A tryptophan on one of the helices of the YchJ family protein from Treponema socranskii offers a broad aromatic face to an approaching partner. Beside it lie more aromatic side chains, a β-sheet and a rim of charged residues, and together these form the site for a 72-residue minibinder. All structures and binding effects described here come from computation, and none has been measured.

Target sequence: MTNEKIDMCPCGSGKKYADCCEPVITGKTKAATAEALMRARYTAYVVHEIDFIVNTCKEGEGRGDIDRKATEDWSNQSVWHGLKILRTEKGAAGDTEGIVEFEADYTRHGLRDKHHETAAFEKTDGEWL

Starting binder: QRRRLPLSWRRRRGRGISFSFSVDVDEDGVASNVPPVFGSRPLPRLRRRVDSDEDLEDFVDDVRDAIDRYFQ

Structure prediction before any mutation:
């Protein structure tokens, strides 16, 4: 369960990791859209970049609301099988709010399941969060 | 013995949204709903020791109530 070399991006965009989520996760670029941020967060769970997930939570930086240990456990204890983006609403580069509806397919503790969510994102100071 | 209860939630009013969530019960009998954080705002999280199926059902109800409040 390591961040060995990854060719295709785990987010399922069809792009290489280095050309899709890696620059966003490592801070080389900012996510241009809410969807790009969502893909990067999913991929961070796959590649175990917990700091990225914690640091991109809006409001109070998520420190009081996000459980870092639980987030780390989700990343480390899950086998991630894929991400499907079902729809988006706003969230383009010129927007300040965005909605991304998705399914993340995983196996955790030996049980396979899907996490379906309609996730809200906001652009603050030019960054999607 | 670890257990997982896959569940779903759907908003009754306003924009039609829904999501899945789960309640895990670990080997020590601690039930939790600590979903992964994907959006800007973490979904509600609860944790409670449960000693019976009734306790577990009560916990699930409390999780649904918290989610209802989150999406008011």
């Amino acid at each position: 369960m390591t961040n060995e070399k990854i060719d295709m991006c785990p987010c399922g965009s069809g792009k290489k990791y280095a050309d899709c989520c890696e620059p966003v996760i490592t801070g080389k670029t900012k996510a241009a859209t809410a969807e790009a941020l969502m893909r990067a967060r999913y991929t961070a769970y796959v590649v175990h970049e917990i700091d990225f997930i914690v640091n991109t939570c809006k409001e109070g930086e998520g420190r009081g609301d996000i459980d870092r240990k639980a987030t780390e456990d989700w990343s480390n204890q899950s086998v991630w099988h894929g991400l499907k983006i079902l729809r988006t609403e706003k969230g383009a580069a010129g927007d300040t709010e965005g909605i991304v509806e998705f399914e993340a397919d995983y196996t955790r503790h030996g049980l396979r399941d899907k996490h379906h969510e309609t996730a809200a994102f906001e652009k603050t100071d030019g960054e999607w969060l | 013995q670890r257990r997982r209860l896959p569940l779903s939630w759907r908003r009754r009013r306003g924009r039609g949204i829904s999501f899945s969530f789960s309640v895990d019960v670990d080997e020590d009998g601690v039930a939790s709903n600590v979903p992964p954080v994907f959006g800007s705002r973490p979904l509600p999280r609860l944790r409670r020791r449960v000693d019976s199926d009734e306790d577990l059902e009560d916990f699930v109800d409390d999780v649904r109530d918290a989610i209802d409040r989150y999406f008011q």

At the start, a binder loop runs past that tryptophan, Trp74, and sets its Phe38 among the target's Met38, Tyr42, Tyr45, Trp80, Phe102 and His115. The binder's second strand pairs with the target's backbone at His116. Each trial is compared with the working design, the best one so far, and a swap is carried forward only when the trial improves on it.

The first trial changes binder valine 34 to proline and is predicted to destabilize the complex. The backbone of Val34 hydrogen-bonds to the target's Trp74, whereas the proline variant has no reliably modelled binding mode. Proline restricts the backbone and may disturb this loop, but without a dependable structure the cause stays open.

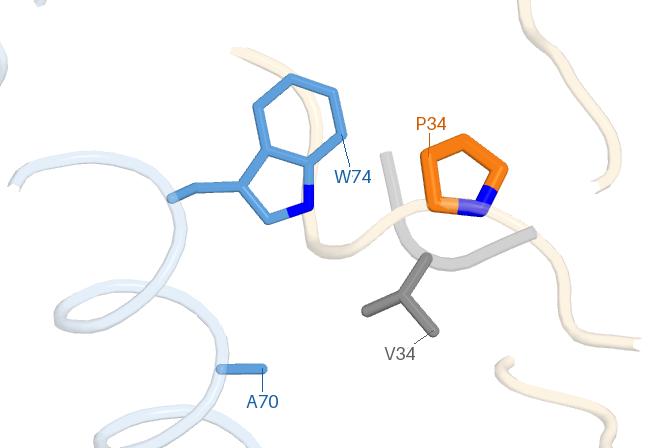
Valine 34 to proline near the target's Ala70 and Trp74, with the old side chain gray, the new one orange and target residues blue. The close-ups each come from a single predicted structure, whose polar contacts are dashed; a bond that most other predictions lack is treated as absent in the text.

Swapping phenylalanine 19 to tryptophan underperforms in silico. Phe19, on the binder's second strand, rests against the target's Glu117. With tryptophan, the binder's placement becomes uncertain, perhaps because the larger double ring is hard to accommodate beside the paired strands.

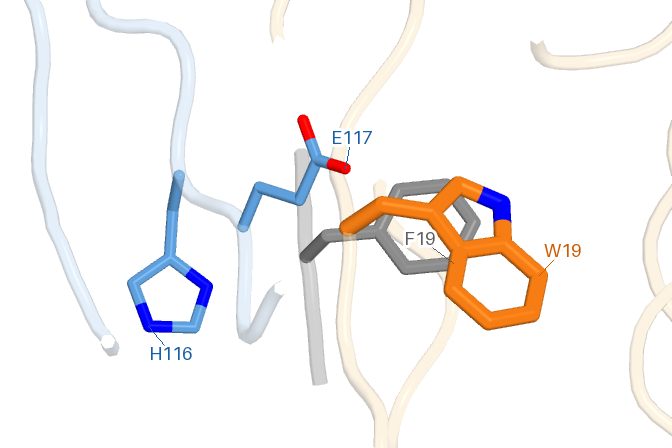
Phenylalanine 19 to tryptophan, with the target's His116 and Glu117.

Changing phenylalanine 19 to tyrosine makes no appreciable predicted difference. The ring leaves the target's Glu117 and only grazes His116. New polar links to the target's Glu101, Glu103 and Asp113 may offset the contacts that binder Arg2 and Arg4 lose. Phenylalanine stays.

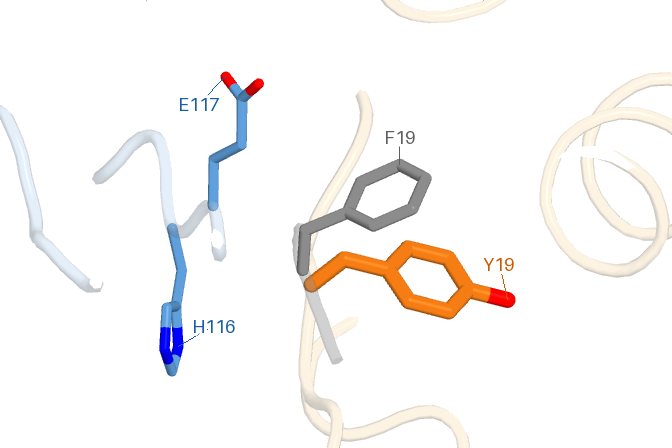
Phenylalanine 19 to tyrosine, with the target's His116 and Glu117.

Valine 37 to serine, in the binder's loop, is predicted to stabilize the complex. Valine leans on the target's Ile66 and reaches Tyr45 through a backbone hydrogen bond. Serine gives up the Ile66 contact and hydrogen-bonds to Tyr45 with its side chain, while binder Gly39 gains a backbone bond to the target's Glu117. A small hydroxyl group appears to suit this spot better than a branched hydrocarbon, and Ser37 joins the working design.

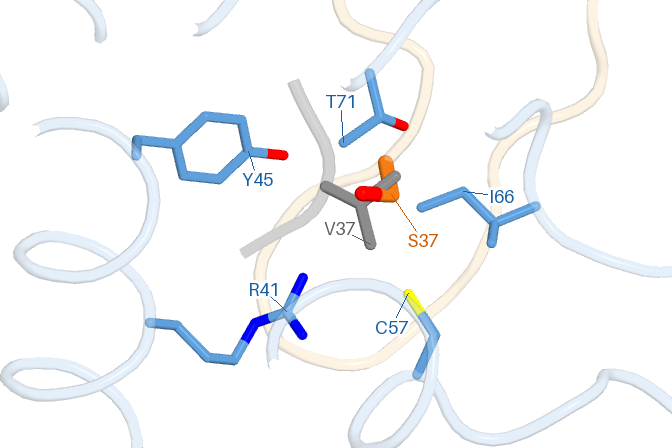
Valine 37 to serine among the target's Arg41, Tyr45, Ile66 and Thr71.

Tried with Ser37 in place, valine 34 to proline again underperforms in silico. The valine now only brushes the target's Arg108, and proline finds no lasting partner. So little contact is lost that the interface offers no clear explanation.

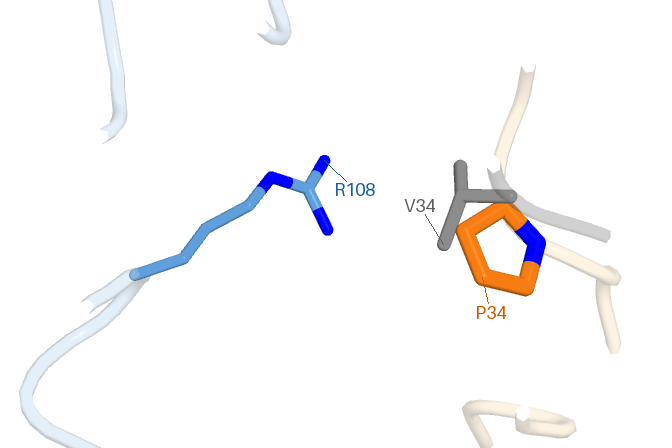
Valine 34 to proline, with the target's Arg108.

The next trial combines arginine 41 to methionine with arginine 45 to asparagine, and is predicted to destabilize the complex severely. In the binder's loop, Arg41 lies against the target's like-charged Lys58, while Arg45 touches Ala70 and forms a salt bridge with Asp67. The variant cannot be placed on the target with confidence. Losing the salt bridge may outweigh any relief from repulsion, although the two swaps cannot be judged separately.

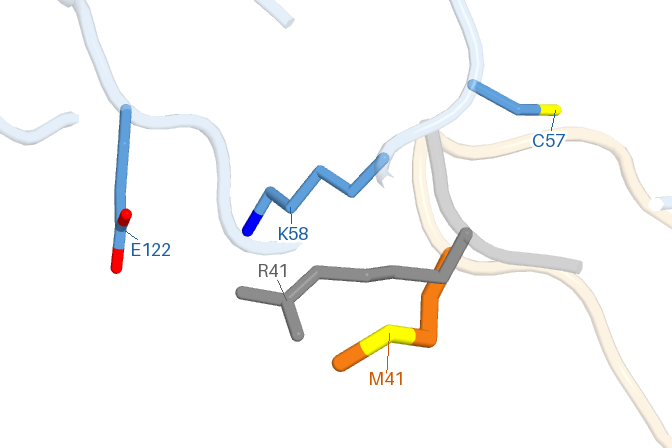
Arginine 41 to methionine, with the target's Cys57, Lys58 and Glu122.

Tyrosine 70 to arginine, on the binder's helix, outperforms the working design in silico. Tyrosine lies against the target's Gly60 and Arg63, whereas arginine reaches Asp65 and forms a salt bridge. Binder Arg41 also stops pressing on the target's Lys58. A long, positive side chain plausibly suits this acidic part of the rim, and Arg70 is retained.

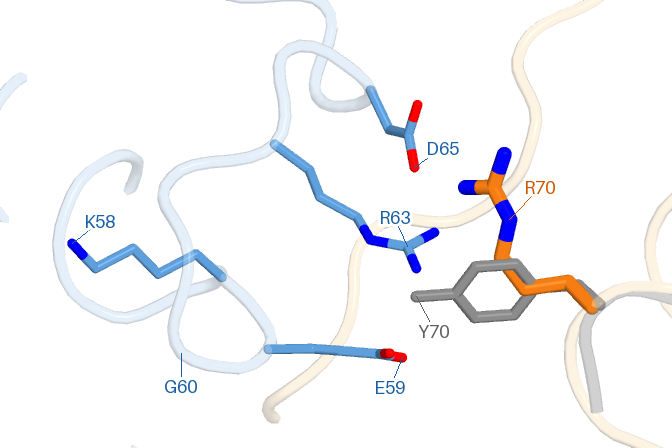
Tyrosine 70 to arginine, with the target's Gly60, Arg63 and Asp65.

Together, valine 34 to proline and proline 36 to phenylalanine are predicted to stabilize the complex. Position 34 goes from skimming the target's Arg108 to packing on Trp74. Position 36 keeps its contact with Trp74 and trades Ala70 and Thr71 for His115, while binder Pro35 takes up Ala70. On the binder's strand, Ser22 gains a hydrogen bond to the target's Asp113, and Ser20 loses bonds around His115 and His116.

Proline and phenylalanine rings both pack well against aromatic faces. Since Pro34 alone is unfavorable in the earlier trials, it may need the reshaped loop, or Phe36 may carry the gain. Phe36 is not tested alone, so the credit belongs to the pair, and both are kept.

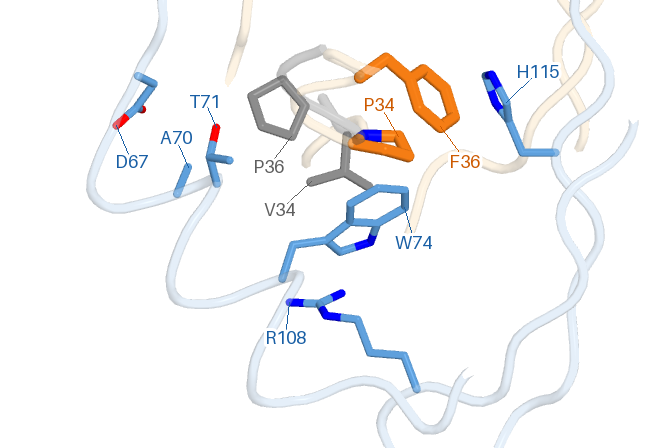
Proline 36 to phenylalanine and valine 34 to proline, with the target's Ala70, Trp74, Arg108 and His115.

Lengthening aspartate 24 to glutamate also outperforms in silico. In the working design, this residue of the binder's second strand hardly reaches the target's Arg108. Glutamate forms a salt bridge with it, and binder Phe21 settles against the target's His115. The charge is unchanged, so the benefit probably comes from the reach of an extra methylene group. Glu24 is carried forward.

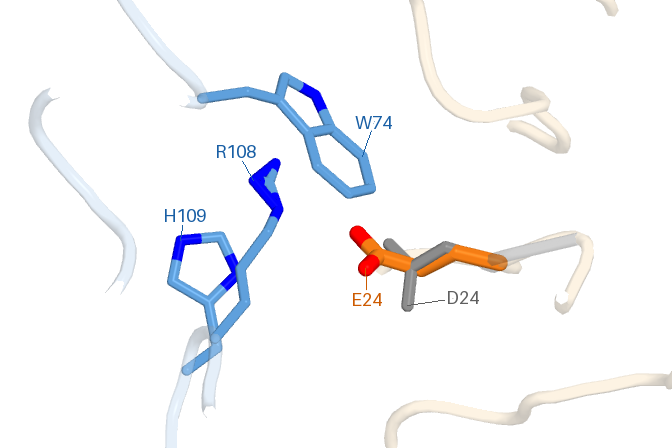
Aspartate 24 to glutamate, with the target's Trp74, Arg108 and His109.

Predicted stability falls when phenylalanine 21 is changed to threonine. Both residues touch the target's His115, and threonine even adds a hydrogen bond to it. That bond apparently does not repay the loss of a broad ring against the histidine.

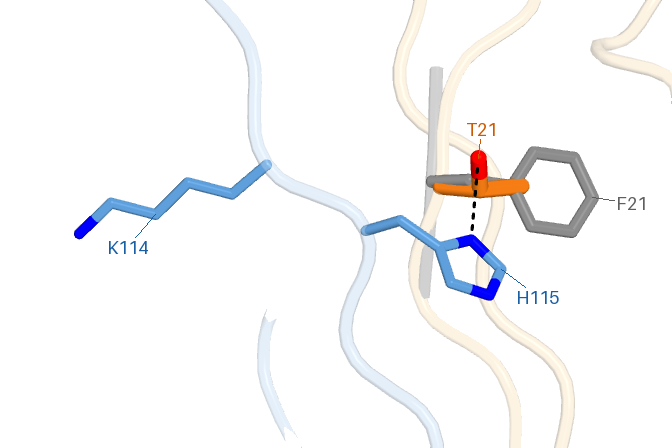
Phenylalanine 21 to threonine, with the target's Lys114 and His115.

Phenylalanine 36 to tyrosine underperforms in silico by a wide margin. Phe36 by now nestles among the target's Tyr45, Trp74, Trp80, Tyr106 and His115. Tyrosine hydrogen-bonds to Tyr106 but loses Tyr45 and Trp80. Farther along the binder's loop, Ser40 lets go of the target's Ala120, and Arg41 loses a salt bridge with Glu61. The added hydroxyl seems to shift the ring within a snug aromatic pocket, taking the loop with it.

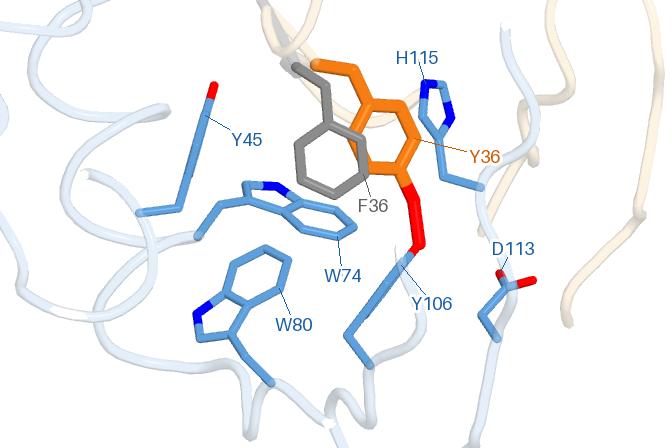
Phenylalanine 36 to tyrosine among the target's Tyr45, Trp74, Trp80, Tyr106 and His115.

Pairing serine 37 to proline with arginine 70 to tyrosine is predicted to destabilize the complex. Ser37 uses both backbone and side chain to hydrogen-bond with the target's Arg41 and Tyr45. Proline, which has neither a hydroxyl nor an amide hydrogen, makes only glancing contact. Tyr70 rests on the target's Glu61 and gives up the salt bridge to Asp65. Both swaps remove an earlier favorable change, so either could contribute.

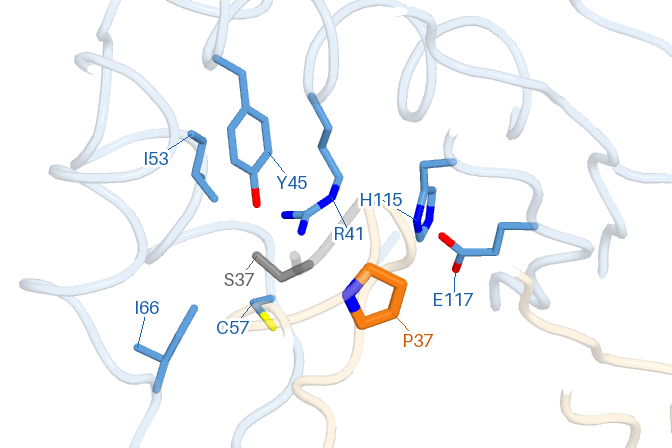
Serine 37 to proline, with the target's Arg41, Tyr45, Ile66 and His115.

The swap of glycine 39 to phenylalanine underperforms in silico. The loop keeps its backbone bond to the target's Arg41, and the new ring finds Phe121. However, binder Phe36 loses the target's Trp80, binder Ser37 loses its side-chain bond to the target's Arg41, and binder Arg15 parts from Glu122. Glycine's small size and flexibility probably help its neighbors seat properly.

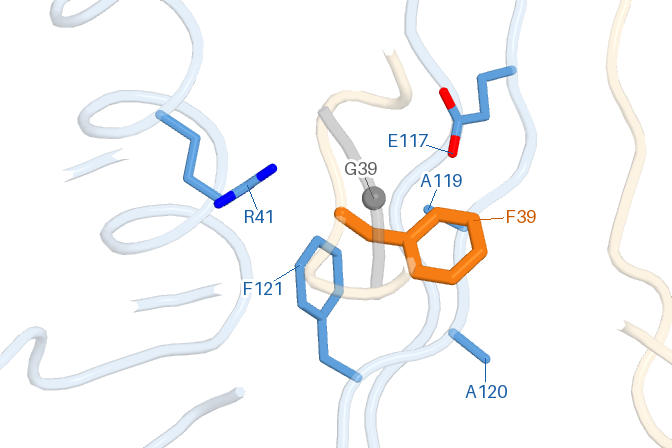
Glycine 39 to phenylalanine, with the target's Arg41, Glu117 and Phe121.

With binder arginine 41 changed to asparagine, predicted stability is essentially unchanged. The salt bridge to the target's Glu61 gives way to faint contact with Lys58 and Glu61, so that bridge appears dispensable. This hints that Arg45 matters more in the earlier double swap, though the replacement and the surrounding design differ. Arg41 remains.

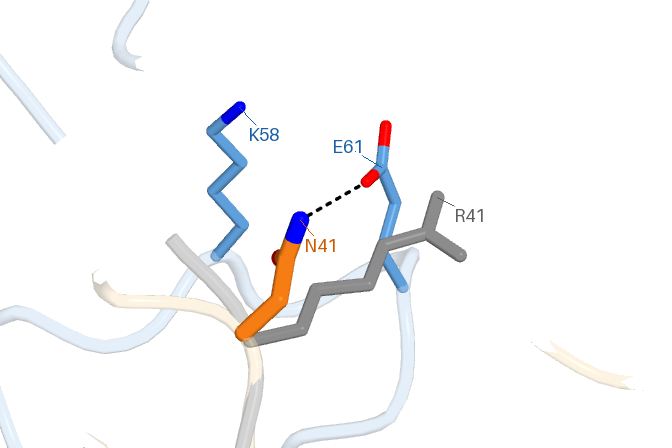
Arginine 41 to asparagine, with the target's Lys58 and Glu61.

Arginine 4 to lysine, on the binder's first strand, performs on a par with the working design in silico. Lysine drops the hydrogen bond to the backbone of the target's Arg108 but preserves the packing on Leu111 and the salt bridge with Asp113. A long cationic side chain seems sufficient, and the working design keeps its arginine.

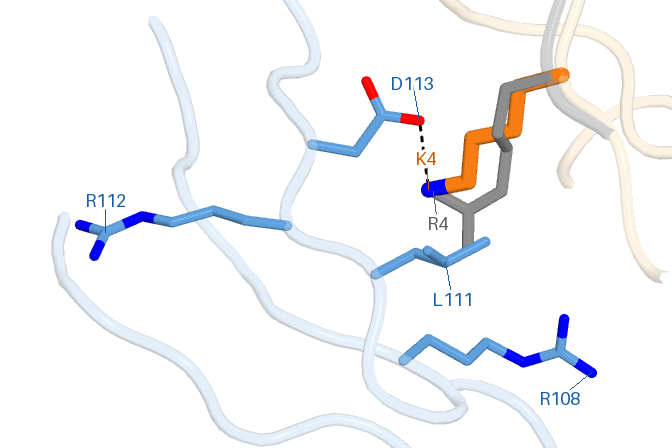
Arginine 4 to lysine, with the target's Arg108, Leu111 and Asp113.

Serine 18 to glycine, made alongside phenylalanine 19 to leucine, is predicted to destabilize the complex. Gly18 keeps the backbone pairing with the target's Thr118 but loses serine's side-chain bond to it, while Leu19 still touches Glu117. Binder Phe21 also slips off the target's His115, and Ser37 loses its side-chain bond to Tyr45. Glycine tends to loosen β-strands, but the leucine may share responsibility.

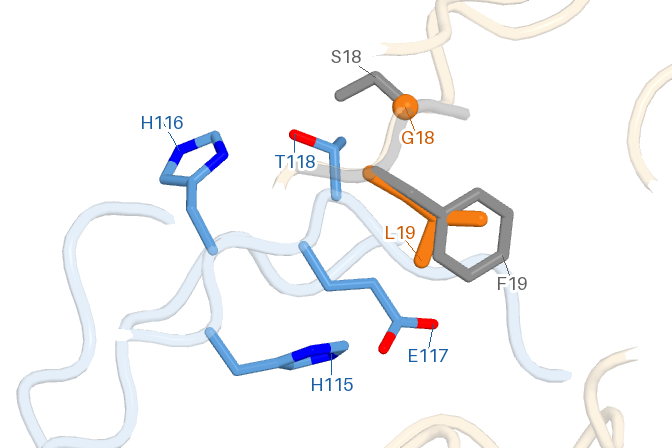
Serine 18 to glycine and phenylalanine 19 to leucine, with the target's His115, Glu117 and Thr118.

The best design overall is the one reached with aspartate 24 to glutamate, and it also carries Pro34, Phe36, Ser37 and Arg70. It far outperforms the starting binder in silico, and its interface is modelled with confidence.

Final binder: QRRRLPLSWRRRRGRGISFSFSVEVDEDGVASNPPFSFGSRPLPRLRRRVDSDEDLEDFVDDVRDAIDRRFQ

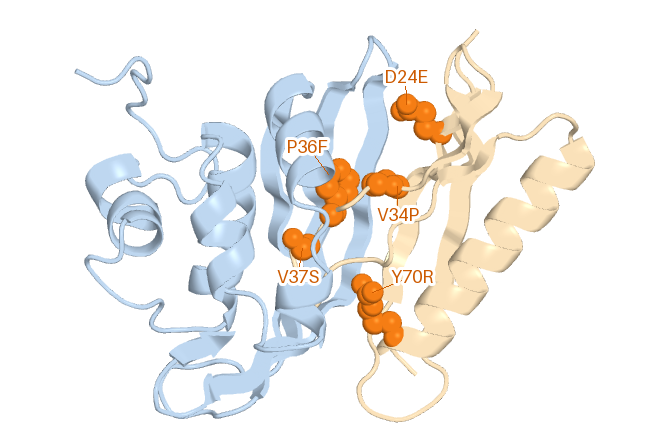
The final complex, with the target pale blue, the binder pale orange and the side chains that differ from the start as orange spheres.

For this target, the predictions favor a binder loop that fills the aromatic pocket with phenylalanines at 36 and 38, although position 38 is never varied. Around them they favor Pro34 against the target's Trp74, provided Phe36 accompanies it, a small hydrogen-bonding side chain at 37 and glycine at 39. The binder's second strand is best kept paired with the target's His116 and Thr118, with a single aromatic ring at 19 and phenylalanine at 21.

At the rim, the predictions favor complementary charges with enough reach: binder Glu24 for the target's Arg108, Arg70 for Asp65, arginine or lysine at 4 for Asp113, and probably Arg45 for Asp67. They count against tryptophan at 19, threonine at 21, proline at 34 on its own, a bulky ring at 39 and, above all, a hydroxyl on the ring at 36. A new hydrogen bond is not expected to pay when it comes at the cost of aromatic packing.